The binder covers a surface of a STAS-like domain-containing protein from Alphaproteobacteria that takes in the N-terminus, neighbouring strands and helices bearing hydrophobic side chains. It is an antibody Fv, and residues are numbered sequentially along each chain rather than by an antibody scheme.

Target sequence: MNTVVFSIAKDFSPHPGPRYAKQGANSGESLRQHLMKILRDHPTKLLIDLDGTKGIGSSFLDEAFGGLVRSEHMSKNDLLNCFEFRSTLDPSYIVEIIDSINRAEPAATH

Starting design: VH: QVQLVQSGAEVKKPGSSVKVSCKASGGSLRLYIISWVRQAPGQGLEWMGGIVPMLDVTNYAQKFQGRVTITADESTSTAYMELSSLRSEDTAVYYCARGTLFLNLGFDIWGQGTMVTVSS VL: DIQMTQSPSTLSASVGDRVTITCRASRDISSYLAWYQQKPGKAPKLLIYLASTLQSGVPSRFSGSGSGTEFTLTISSLQPDDFATYYCQQQYNRLLLTFGGGTKVEIK

Structure prediction before any mutation:
């Protein structure tokens, strides 16, 4: 099993957009849906590379990664084992991602 | 520049508990995994458990489940490991170690170790 | 749990020898493996992470290789400072870590 590198700039968009797909292109919601498809198709670790974009908004990061807990029902443990993050040019993105995961409330399950 | 400074050696009776502290000096516990590793005399390294303080996520090795509690206080940059129902075979040096939460760069900073002796 | 089997448990060698230590994981751990050196009375010291990346300040005579389930630590020319015990550690499951049993490198 190998780590799959996913570059937001190269594999998604150098211009990450708004929170939701209905608000515009390249949304955090759209990124989240892409990442979930990759994980469903391939049991792997994903290294998310945040370098190389023209800037990433807090609402984009919250929907892409906080949404893994809220909408995709991933536990924090699963997230910590499925994802790696790299942001060497702006390490604050990693802090924002972790804050978003920490704040996220899982949906109720039955 | 960052150091992990552990509390001093302890001598304990069987059946009691011990709580070892691990303070990050010159840095923070945020964005890190803090692990506790013990080493009985003449033996190898044994992982006991770890904590991700920012996410309040803990996990323990099955051998210690129910006897170990690992906590952290981000305001003092201090992690704690408490081991209860001590037995003579718990005599060991107990280490704390720090690793990055992501990028998996190993445990680059270790505490000096705390000797815990359990004897009647 | 991911079990790590390390061999040999003890190795006798002379200064200048090439030393090879192996570590086997019970399942595929990709390249998520670290090597540590420990001297008596001291905490372990990180030598190598991600199977083959040398930690800053570690002499170039140390090297690591492998992926999946089999890994090696090599010391190309053993020095007096290298007589120590060496441990591998899987880092694939970052919330449930395991060490190999250790390899003590002794003077012949």
């Amino acid at each position: 099993m190998n780590t799959v590198v996913f570059s937001i700039a190269k594999d998604f968009s150098p211009h990450p957009g708004p929170r939701y797909a209905k608000q515009g292109a390249n949304s955090g919601e759209s990124l989240r849906q892409h990442l979930m498809k990759i994980l469903r198709d391939h049991p792997t670790k994903l290294l998310i590379d945040l370098d190389g974009t023209k800037g990433i908004g807090s609402s984009f990061l919250d929907e892409a990664f906080g949404g893994l807990v809220r909408s995709e029902h991933m536990s924090k443990n699963d997230l910590l084992n499925c994802f790696e993050f790299r942001s060497t040019l702006d390490p604050s993105y990693i802090v924002e991602i972790i804050d978003s995961i920490n704040r996220a409330e899982p949906a109720a399950t039955h | 520049q960052v150091q992990l400074v552990q509390s001093g050696a302890e001598v304990k009776k069987p059946g009691s508990s011990v709580k070892v502290s691990c303070k990050a000096s010159g840095g923070s516990l945020r964005l890190y995994i803090i692990s506790w590793v013990r080493q009985a005399p003449g033996q190898g390294l044994e992982w006991m458990g770890g904590i991700v303080p920012m996410l309040d996520v803990t996990n323990y090795a099955q051998k210690f489940q129910g006897r170990v509690t690992i906590t952290a206080d981000e305001s003092t940059s201090t992690a704690y490991m408490e081991l209860s129902s001590l037995r003579s075979e718990d005599t060991a040096v107990y280490y704390c170690a720090r690793g990055t939460l992501f990028l998996n760069l190993g445990f680059d900073i270790w505490g000096q170790g705390t000797m815990v002796t359990v004897s009647s | 749990d991911i079990q790590m089997t390390q061999s040999p448990s003890t190795l006798s060698a002379s200064v200048g020898d090439r030393v090879t230590i192996t570590c086997r994981a019970s399942r595929d751990i990709s390249s998520y493996l670290a090597w540590y050196q420990q001297k008596p009375g001291k905490a372990p010291k990180l030598l190598i992470y991600l199977a083959s990346t040398l930690q800053s300040g570690v002499p170039s005579r140390f090297s690591g290789s492998g992926s999946g389930t089999e890994f090696t630590l090599t010391i190309s020319s053993l020095q007096p400072d290298d007589f120590a015990t060496y441990y591998c550690q899987q880092q694939y499951n970052r919330l449930l870590l395991t060490f190999g049993g250790g390899t003590k490198v002794e003077i012949k």

Initially, the heavy-chain loops lie against target Leu80, Phe85 and Ile98, while the light-chain loops reach target Met1, Thr3 and Lys45. All structures and changes in binding described here come from computation, and none has been checked by measurement.

## Trial 1: light-chain 93

The swap N93R replaces a light-chain asparagine that grazes target Asn81. Predicted binding is essentially unchanged, and the starting design remains the running best. Arginine also only brushes Asn81, so its length and charge apparently add little.

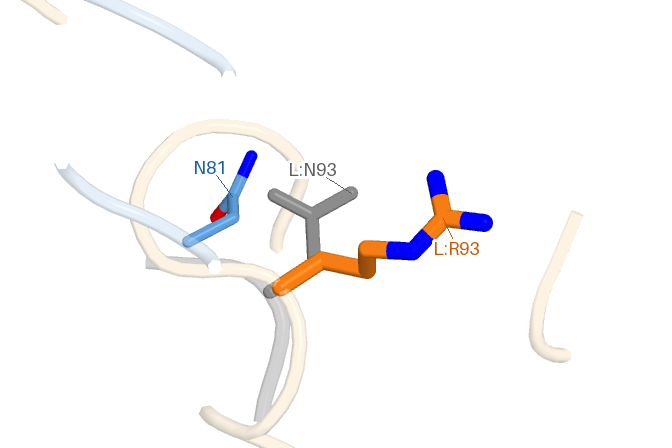
Light-chain N93R beside target Asn81, with the old side chain in gray, the new one in orange and target residues in blue. The close-ups each come from a single predicted structure, whose polar contacts are dashed; the discussion ignores those that don't recur across predictions.

## Trial 2: heavy-chain 54 and 104, light-chain 30

Heavy-chain M54L/N104R accompanies light-chain S30Y. The methionine rests on target Ile98 and Asp99, the asparagine skims target Glu84, and the serine hydrogen-bonds to the target's Met1 backbone. The modelled interface deteriorates sharply. No reliable pose emerges, and the swaps cannot be judged separately.

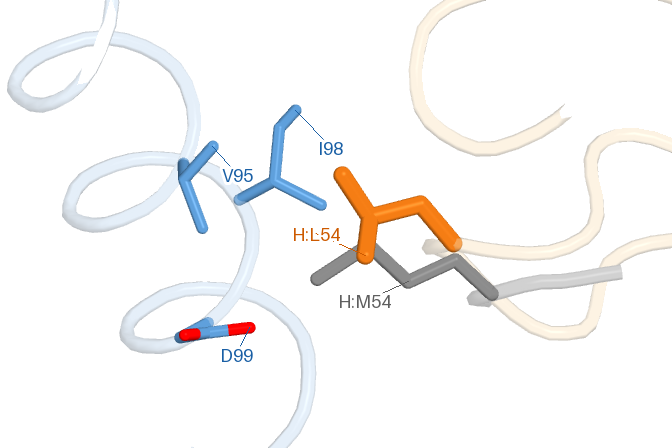
Heavy-chain M54L with target Val95, Ile98 and Asp99.

## Trial 3: heavy-chain 30, light-chain 28 and 94

Heavy-chain R30K joins light-chain D28R/R94E. Heavy-chain Arg30 pairs with target Asp99, and light-chain Asp28 bonds to the target's Met1 backbone. Light-chain Arg94, near target Lys45, forms a salt bridge with target Glu84 and hydrogen-bonds to the backbone of Leu80 and Phe83. The result is a predicted loss, with an uncertain pose. Placing glutamate near Glu84 may contribute.

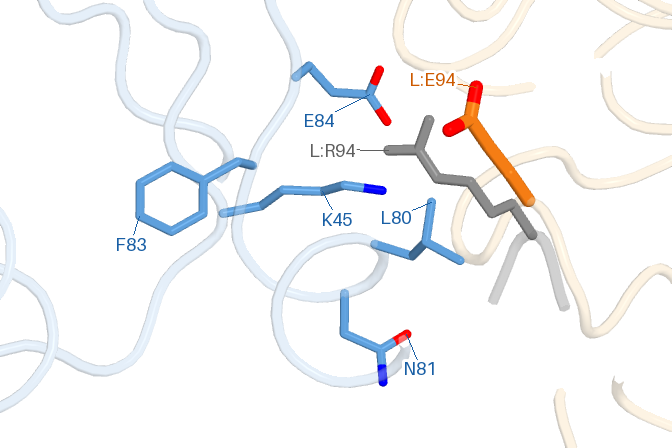
Light-chain R94E with target Lys45, Leu80, Phe83 and Glu84.

## Trial 4: heavy-chain 52

Heavy-chain V52L enlarges a valine that only just reaches target Leu80. Predicted binding is much weaker, and the complex cannot be modelled with confidence. So slight a contact does not explain this, although valine may help shape its loop.

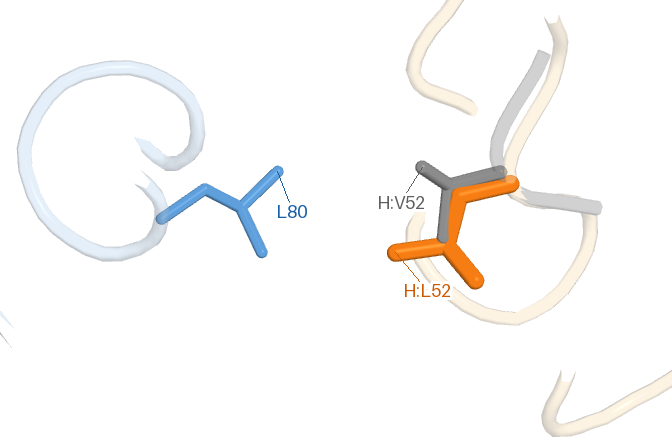
Heavy-chain V52L near target Leu80.

## Trial 5: light-chain 32

Light-chain Y32D removes a tyrosine that hydrogen-bonds to target Thr3 and lies against Lys45. The swap is computed to be unfavorable, and the binder's placement is doubtful. Aspartate is probably too short to replace the ring's contacts, even with a lysine nearby.

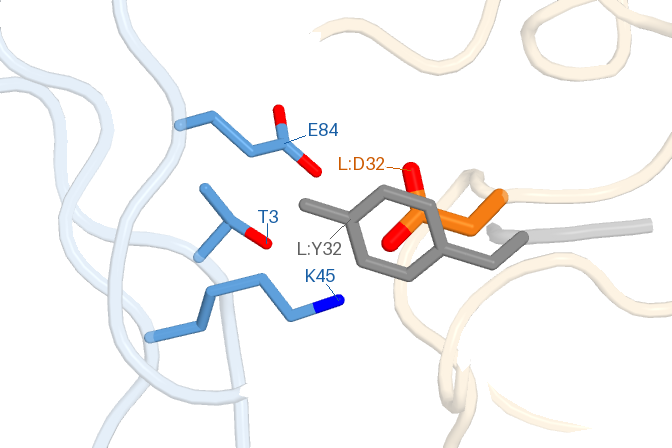
Light-chain Y32D with target Thr3, Lys45 and Glu84.

## Trial 6: light-chain 30

Light-chain S30L replaces the serine bonded to the target's Met1 backbone. The modelled interface improves greatly, and this design becomes the running best. Leucine settles against target Lys45, whose long aliphatic stem plausibly suits a nonpolar neighbour. Contacts also shift elsewhere: heavy-chain Leu55 gains target Lys76 and heavy-chain Phe102 gains target Ile94, while heavy-chain Arg30 loses its salt bridge.

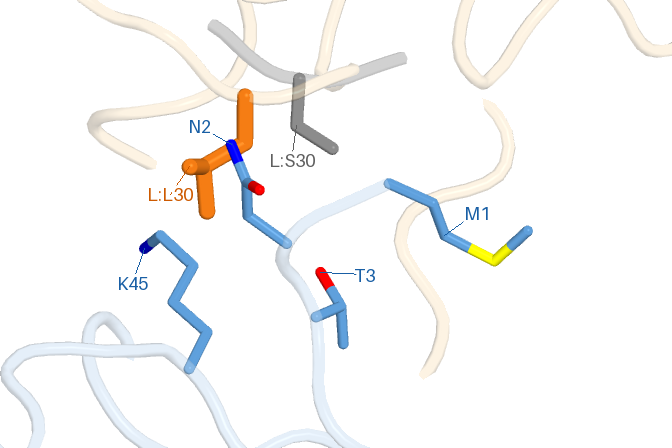
Light-chain S30L with target Met1, Asn2, Thr3 and Lys45.

## Trial 7: heavy-chain 103, light-chain 31 and 92

Heavy-chain L103N comes with light-chain S31R/Y92T. The leucine touches target Phe85, the serine has no steady partner, and the tyrosine meets target Lys45 through packing and a backbone hydrogen bond. A large predicted loss follows, without a dependable pose. Giving up two sizeable packing side chains is a possible cause.

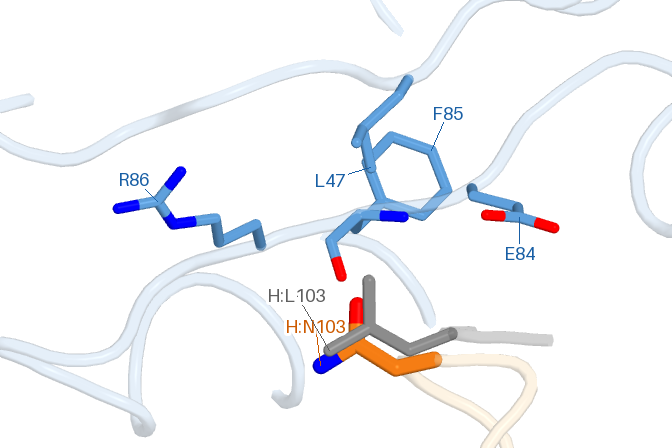
Heavy-chain L103N with target Leu47, Glu84, Phe85 and Arg86.

## Trial 8: heavy-chain 55, 101 and 104

In heavy-chain L55N/L101I/N104Y, the first leucine covers target Lys76, Leu80 and Ile101, the second touches target Leu80, and the asparagine makes a backbone hydrogen bond to target Glu84. The combination is predicted to weaken binding greatly and leaves the pose unresolved. Polar asparagine may suit the hydrophobic patch poorly, but its effect is not isolated.

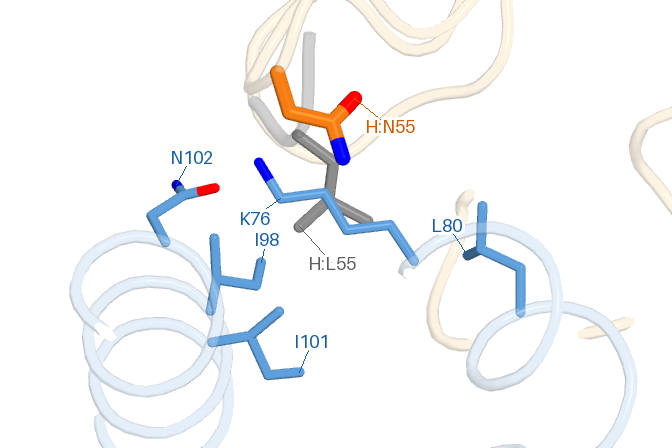
Heavy-chain L55N, overlaid on the earlier pose, with target Lys76, Leu80 and Ile101.

## Trial 9: heavy-chain 103

Heavy-chain L103M alters only the leucine resting on target Phe85. The swap is computed to be strongly unfavorable. Methionine contacts target Ile94 instead, and heavy-chain Phe102 loses that partner, although heavy-chain Arg30 recovers its salt bridge. Leucine's branched shape may fit better beside the strand.

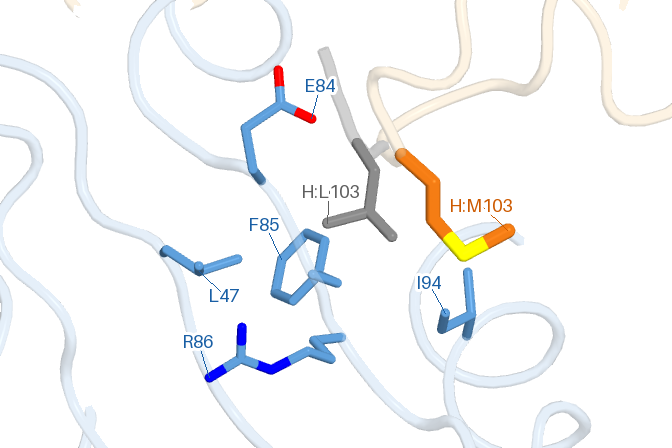
Heavy-chain L103M with target Phe85, Arg86 and Ile94.

## Trial 10: heavy-chain 101

Heavy-chain L101Y puts an aromatic ring where leucine meets target Leu80. The modelled interface deteriorates severely, and no trustworthy pose is found. Tyrosine may be too bulky for the space against the target's helices.

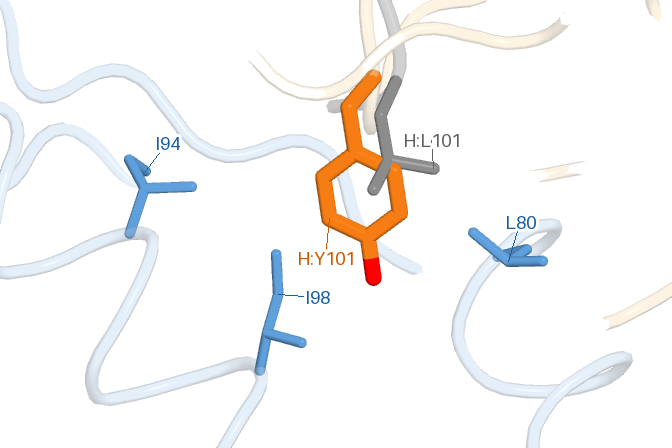
Heavy-chain L101Y, overlaid on the earlier pose, with target Leu80, Ile94 and Ile98.

## Trial 11: heavy-chain 102

Heavy-chain F102Y adds a hydroxyl to a ring lying among target Leu80, Phe85, Ile94 and Ile98; this residue also pairs backbone to backbone with Phe85. There is a predicted gain, and the swap enters the running best. Tyrosine keeps the backbone bond and the packing on Phe85 and Ile94, while heavy-chain Leu55 exchanges target Lys76 for Asn102. No partner for the hydroxyl appears, so the contacts leave the gain unexplained.

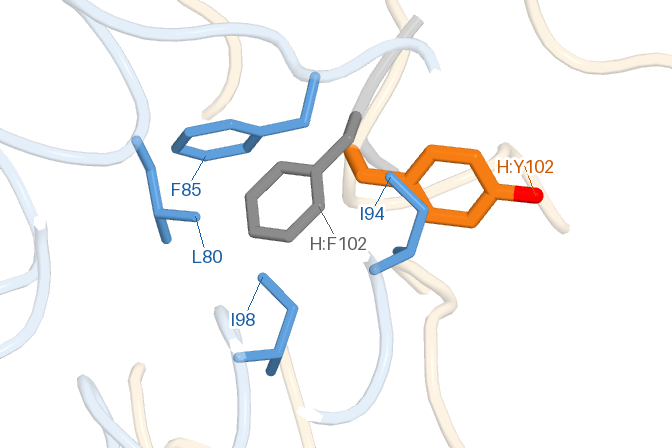
Heavy-chain F102Y with target Leu80, Phe85, Ile94 and Ile98.

## Trial 12: heavy-chain 102, light-chain 28 and 94

Heavy-chain Y102M is combined with light-chain D28F/R94Y. The tyrosine lies on target Phe85 and Ile94, the aspartate now grazes target Met1, and the arginine hydrogen-bonds to target Leu80 and Asn81. Predicted binding is far weaker, with no convincing pose. Losing either the ring or the arginine could be responsible.

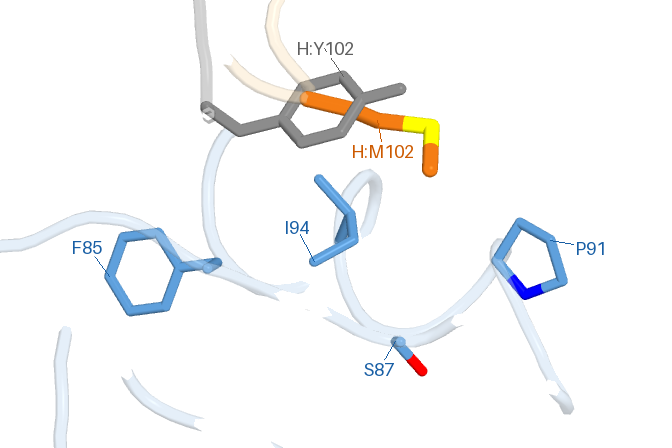
Heavy-chain Y102M with target Phe85, Ser87, Pro91 and Ile94.

## Trial 13: heavy-chain 31, 102 and 103

Heavy-chain L31I/Y102S/L103S changes residues that contact target Ile98, Phe85 and Ile94. Together the swaps are computed to be highly unfavorable. Heavy-chain Ser102 retains the backbone bond and touches target Ile94, but neither serine packs against Phe85, and the isoleucine merely skims target Val95. The backbone bond seems insufficient without nonpolar bulk around it.

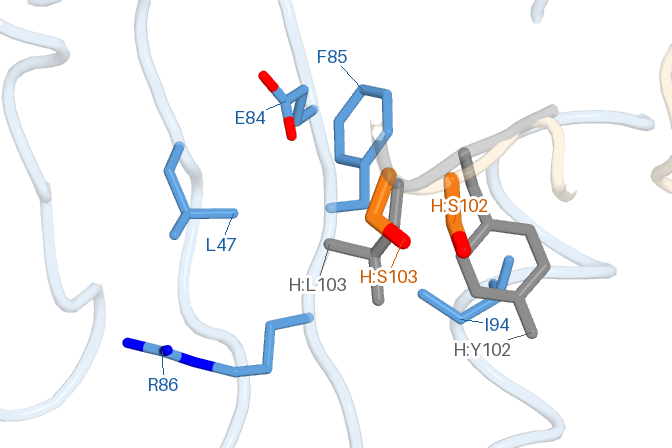
Heavy-chain Y102S/L103S with target Glu84, Phe85, Arg86 and Ile94.

## Trial 14: light-chain 31

Light-chain S31F enlarges a serine in marginal contact with target Asn2. This brings a large predicted loss. Phenylalanine reaches target Thr3, but light-chain Tyr32 stops packing against target Glu84, suggesting that the added ring disturbs its neighbour.

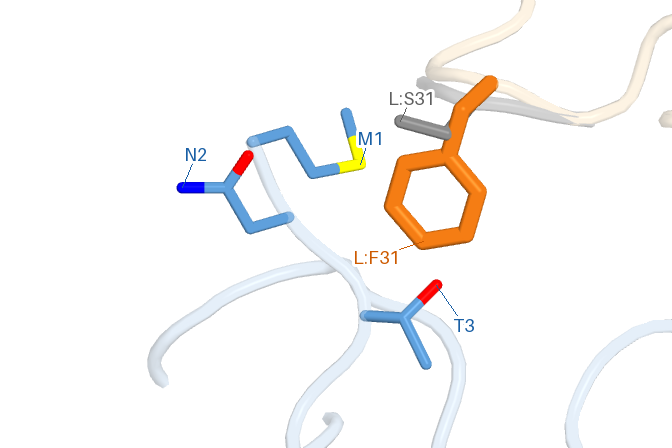
Light-chain S31F with target Met1, Asn2 and Thr3.

## Trial 15: heavy-chain 102, light-chain 30 and 93

Heavy-chain Y102V accompanies light-chain L30F/N93D. The tyrosine contacts target Phe85 and Ile94, the leucine lies on target Met1 and Lys45, and the asparagine hydrogen-bonds to target Asn81. The modelled interface deteriorates markedly. Valine and aspartate preserve their predecessors' contacts, whereas phenylalanine only brushes target Asn2. Heavy-chain Leu103 and light-chain Tyr32 also lose packing, so the cost may be shared across both chains.

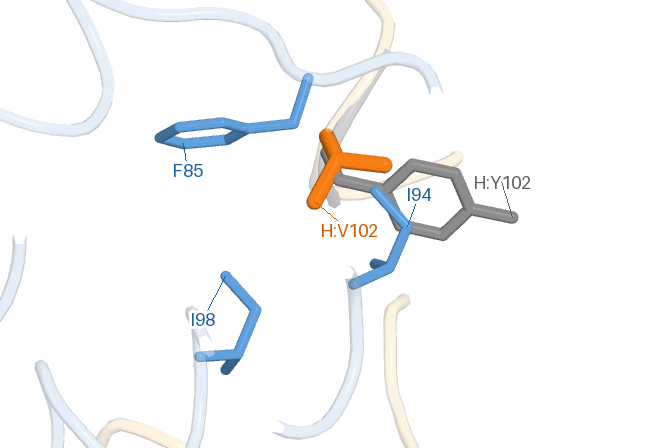
Heavy-chain Y102V with target Phe85, Ile94 and Ile98.

## Trial 16: heavy-chain 54, light-chain 53 and 93

Heavy-chain M54R joins light-chain T53S/N93R. The methionine rests on target Ile98, the threonine has no steady contact, and the asparagine bonds to target Asn81. Predicted binding is stronger, and all three swaps pass into the running best. Heavy-chain Arg54 keeps the Ile98 packing and adds a salt bridge to target Asp99, while the serine stays clear of the target and light-chain Arg93 grazes Asn81. The salt bridge is a plausible explanation, though M54R is not tested alone.

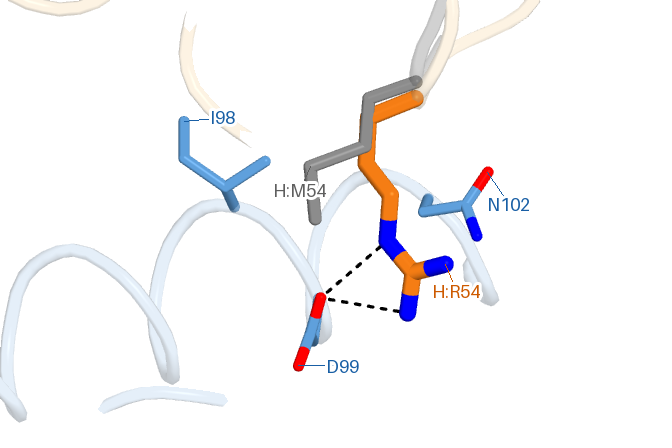
Heavy-chain M54R with target Ile98, Asp99 and Asn102.

## Trial 17: heavy-chain 57

Heavy-chain V57N replaces a valine lying against target Asn77. The swap is predicted to weaken binding substantially, and the pose becomes uncertain. A compact nonpolar side chain may fit here better than an amide, despite the polar partner.

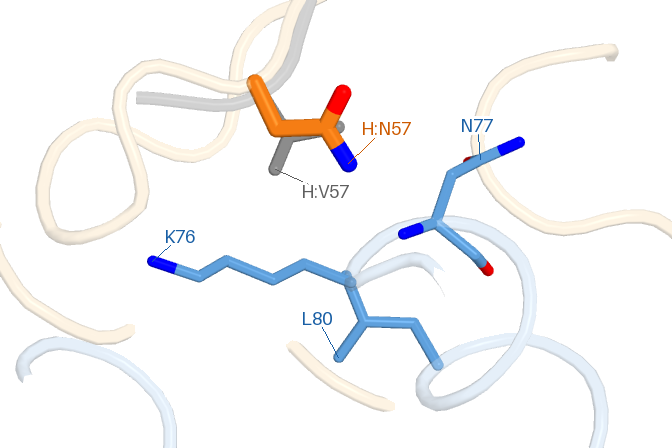
Heavy-chain V57N, overlaid on the earlier pose, with target Lys76, Asn77 and Leu80.

## Trial 18: light-chain 93

Light-chain R93K exchanges the arginine skimming target Asn81 for another positive residue. The modelled interface is about as good as before, and the running best keeps arginine. Lysine makes the same faint contact, consistent with a tolerant position.

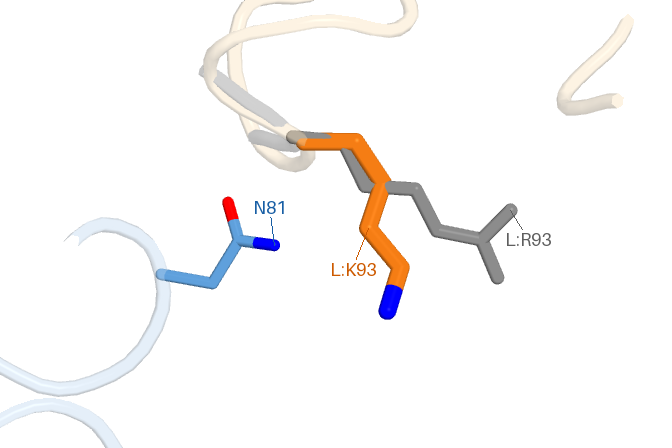
Light-chain R93K beside target Asn81.

## The resulting design

The best design overall is that of trial 16, carrying heavy-chain M54R/F102Y and light-chain S30L/T53S/N93R. Its interface is modelled confidently, and its predicted binding is much stronger than at the start.

Final design: VH: QVQLVQSGAEVKKPGSSVKVSCKASGGSLRLYIISWVRQAPGQGLEWMGGIVPRLDVTNYAQKFQGRVTITADESTSTAYMELSSLRSEDTAVYYCARGTLYLNLGFDIWGQGTMVTVSS VL: DIQMTQSPSTLSASVGDRVTITCRASRDILSYLAWYQQKPGKAPKLLIYLASSLQSGVPSRFSGSGSGTEFTLTISSLQPDDFATYYCQQQYRRLLLTFGGGTKVEIK

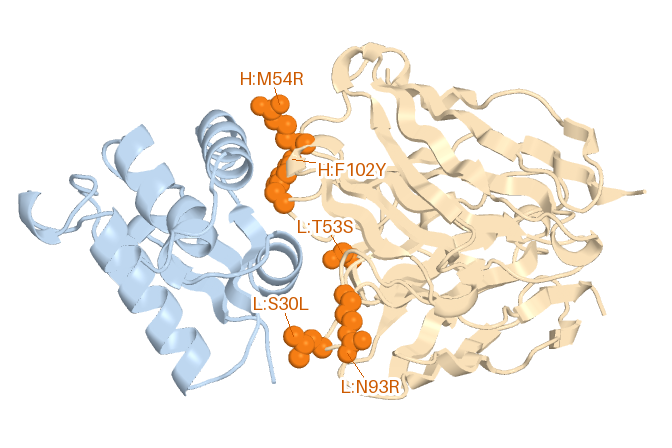
The whole final complex, with the target in pale blue, the binder in pale orange and side chains that differ from the start as orange spheres.

The predictions favor a closely fitted, largely nonpolar cover for target Leu80, Phe85, Ile94 and Ile98. Heavy-chain Tyr102 supplies a ring and a backbone bond to Phe85, supported by heavy-chain leucines at 31, 55, 101 and 103 and valines at 52 and 57. Beside this patch, target Asp99 appears to suit positive charge, provided by heavy-chain Arg30 and Arg54.

Around the target's N-terminus and Lys45, the predictions favor leucine at light-chain 30 and a small residue at 31, with light-chain Tyr32 and Tyr92 retained. Light-chain Arg94 is worth keeping against target Leu80 and Asn81, although it is only ever changed alongside other residues. Light-chain 93 tolerates asparagine, arginine or lysine.

The models argue against extra bulk at heavy-chain 52 and 101 or light-chain 31, and against short polar replacements at heavy-chain 57 or light-chain 32. Even a conservative swap, such as methionine for leucine at heavy-chain 103, can bring a large predicted loss, so this surface appears to demand the right shape as well as hydrophobicity.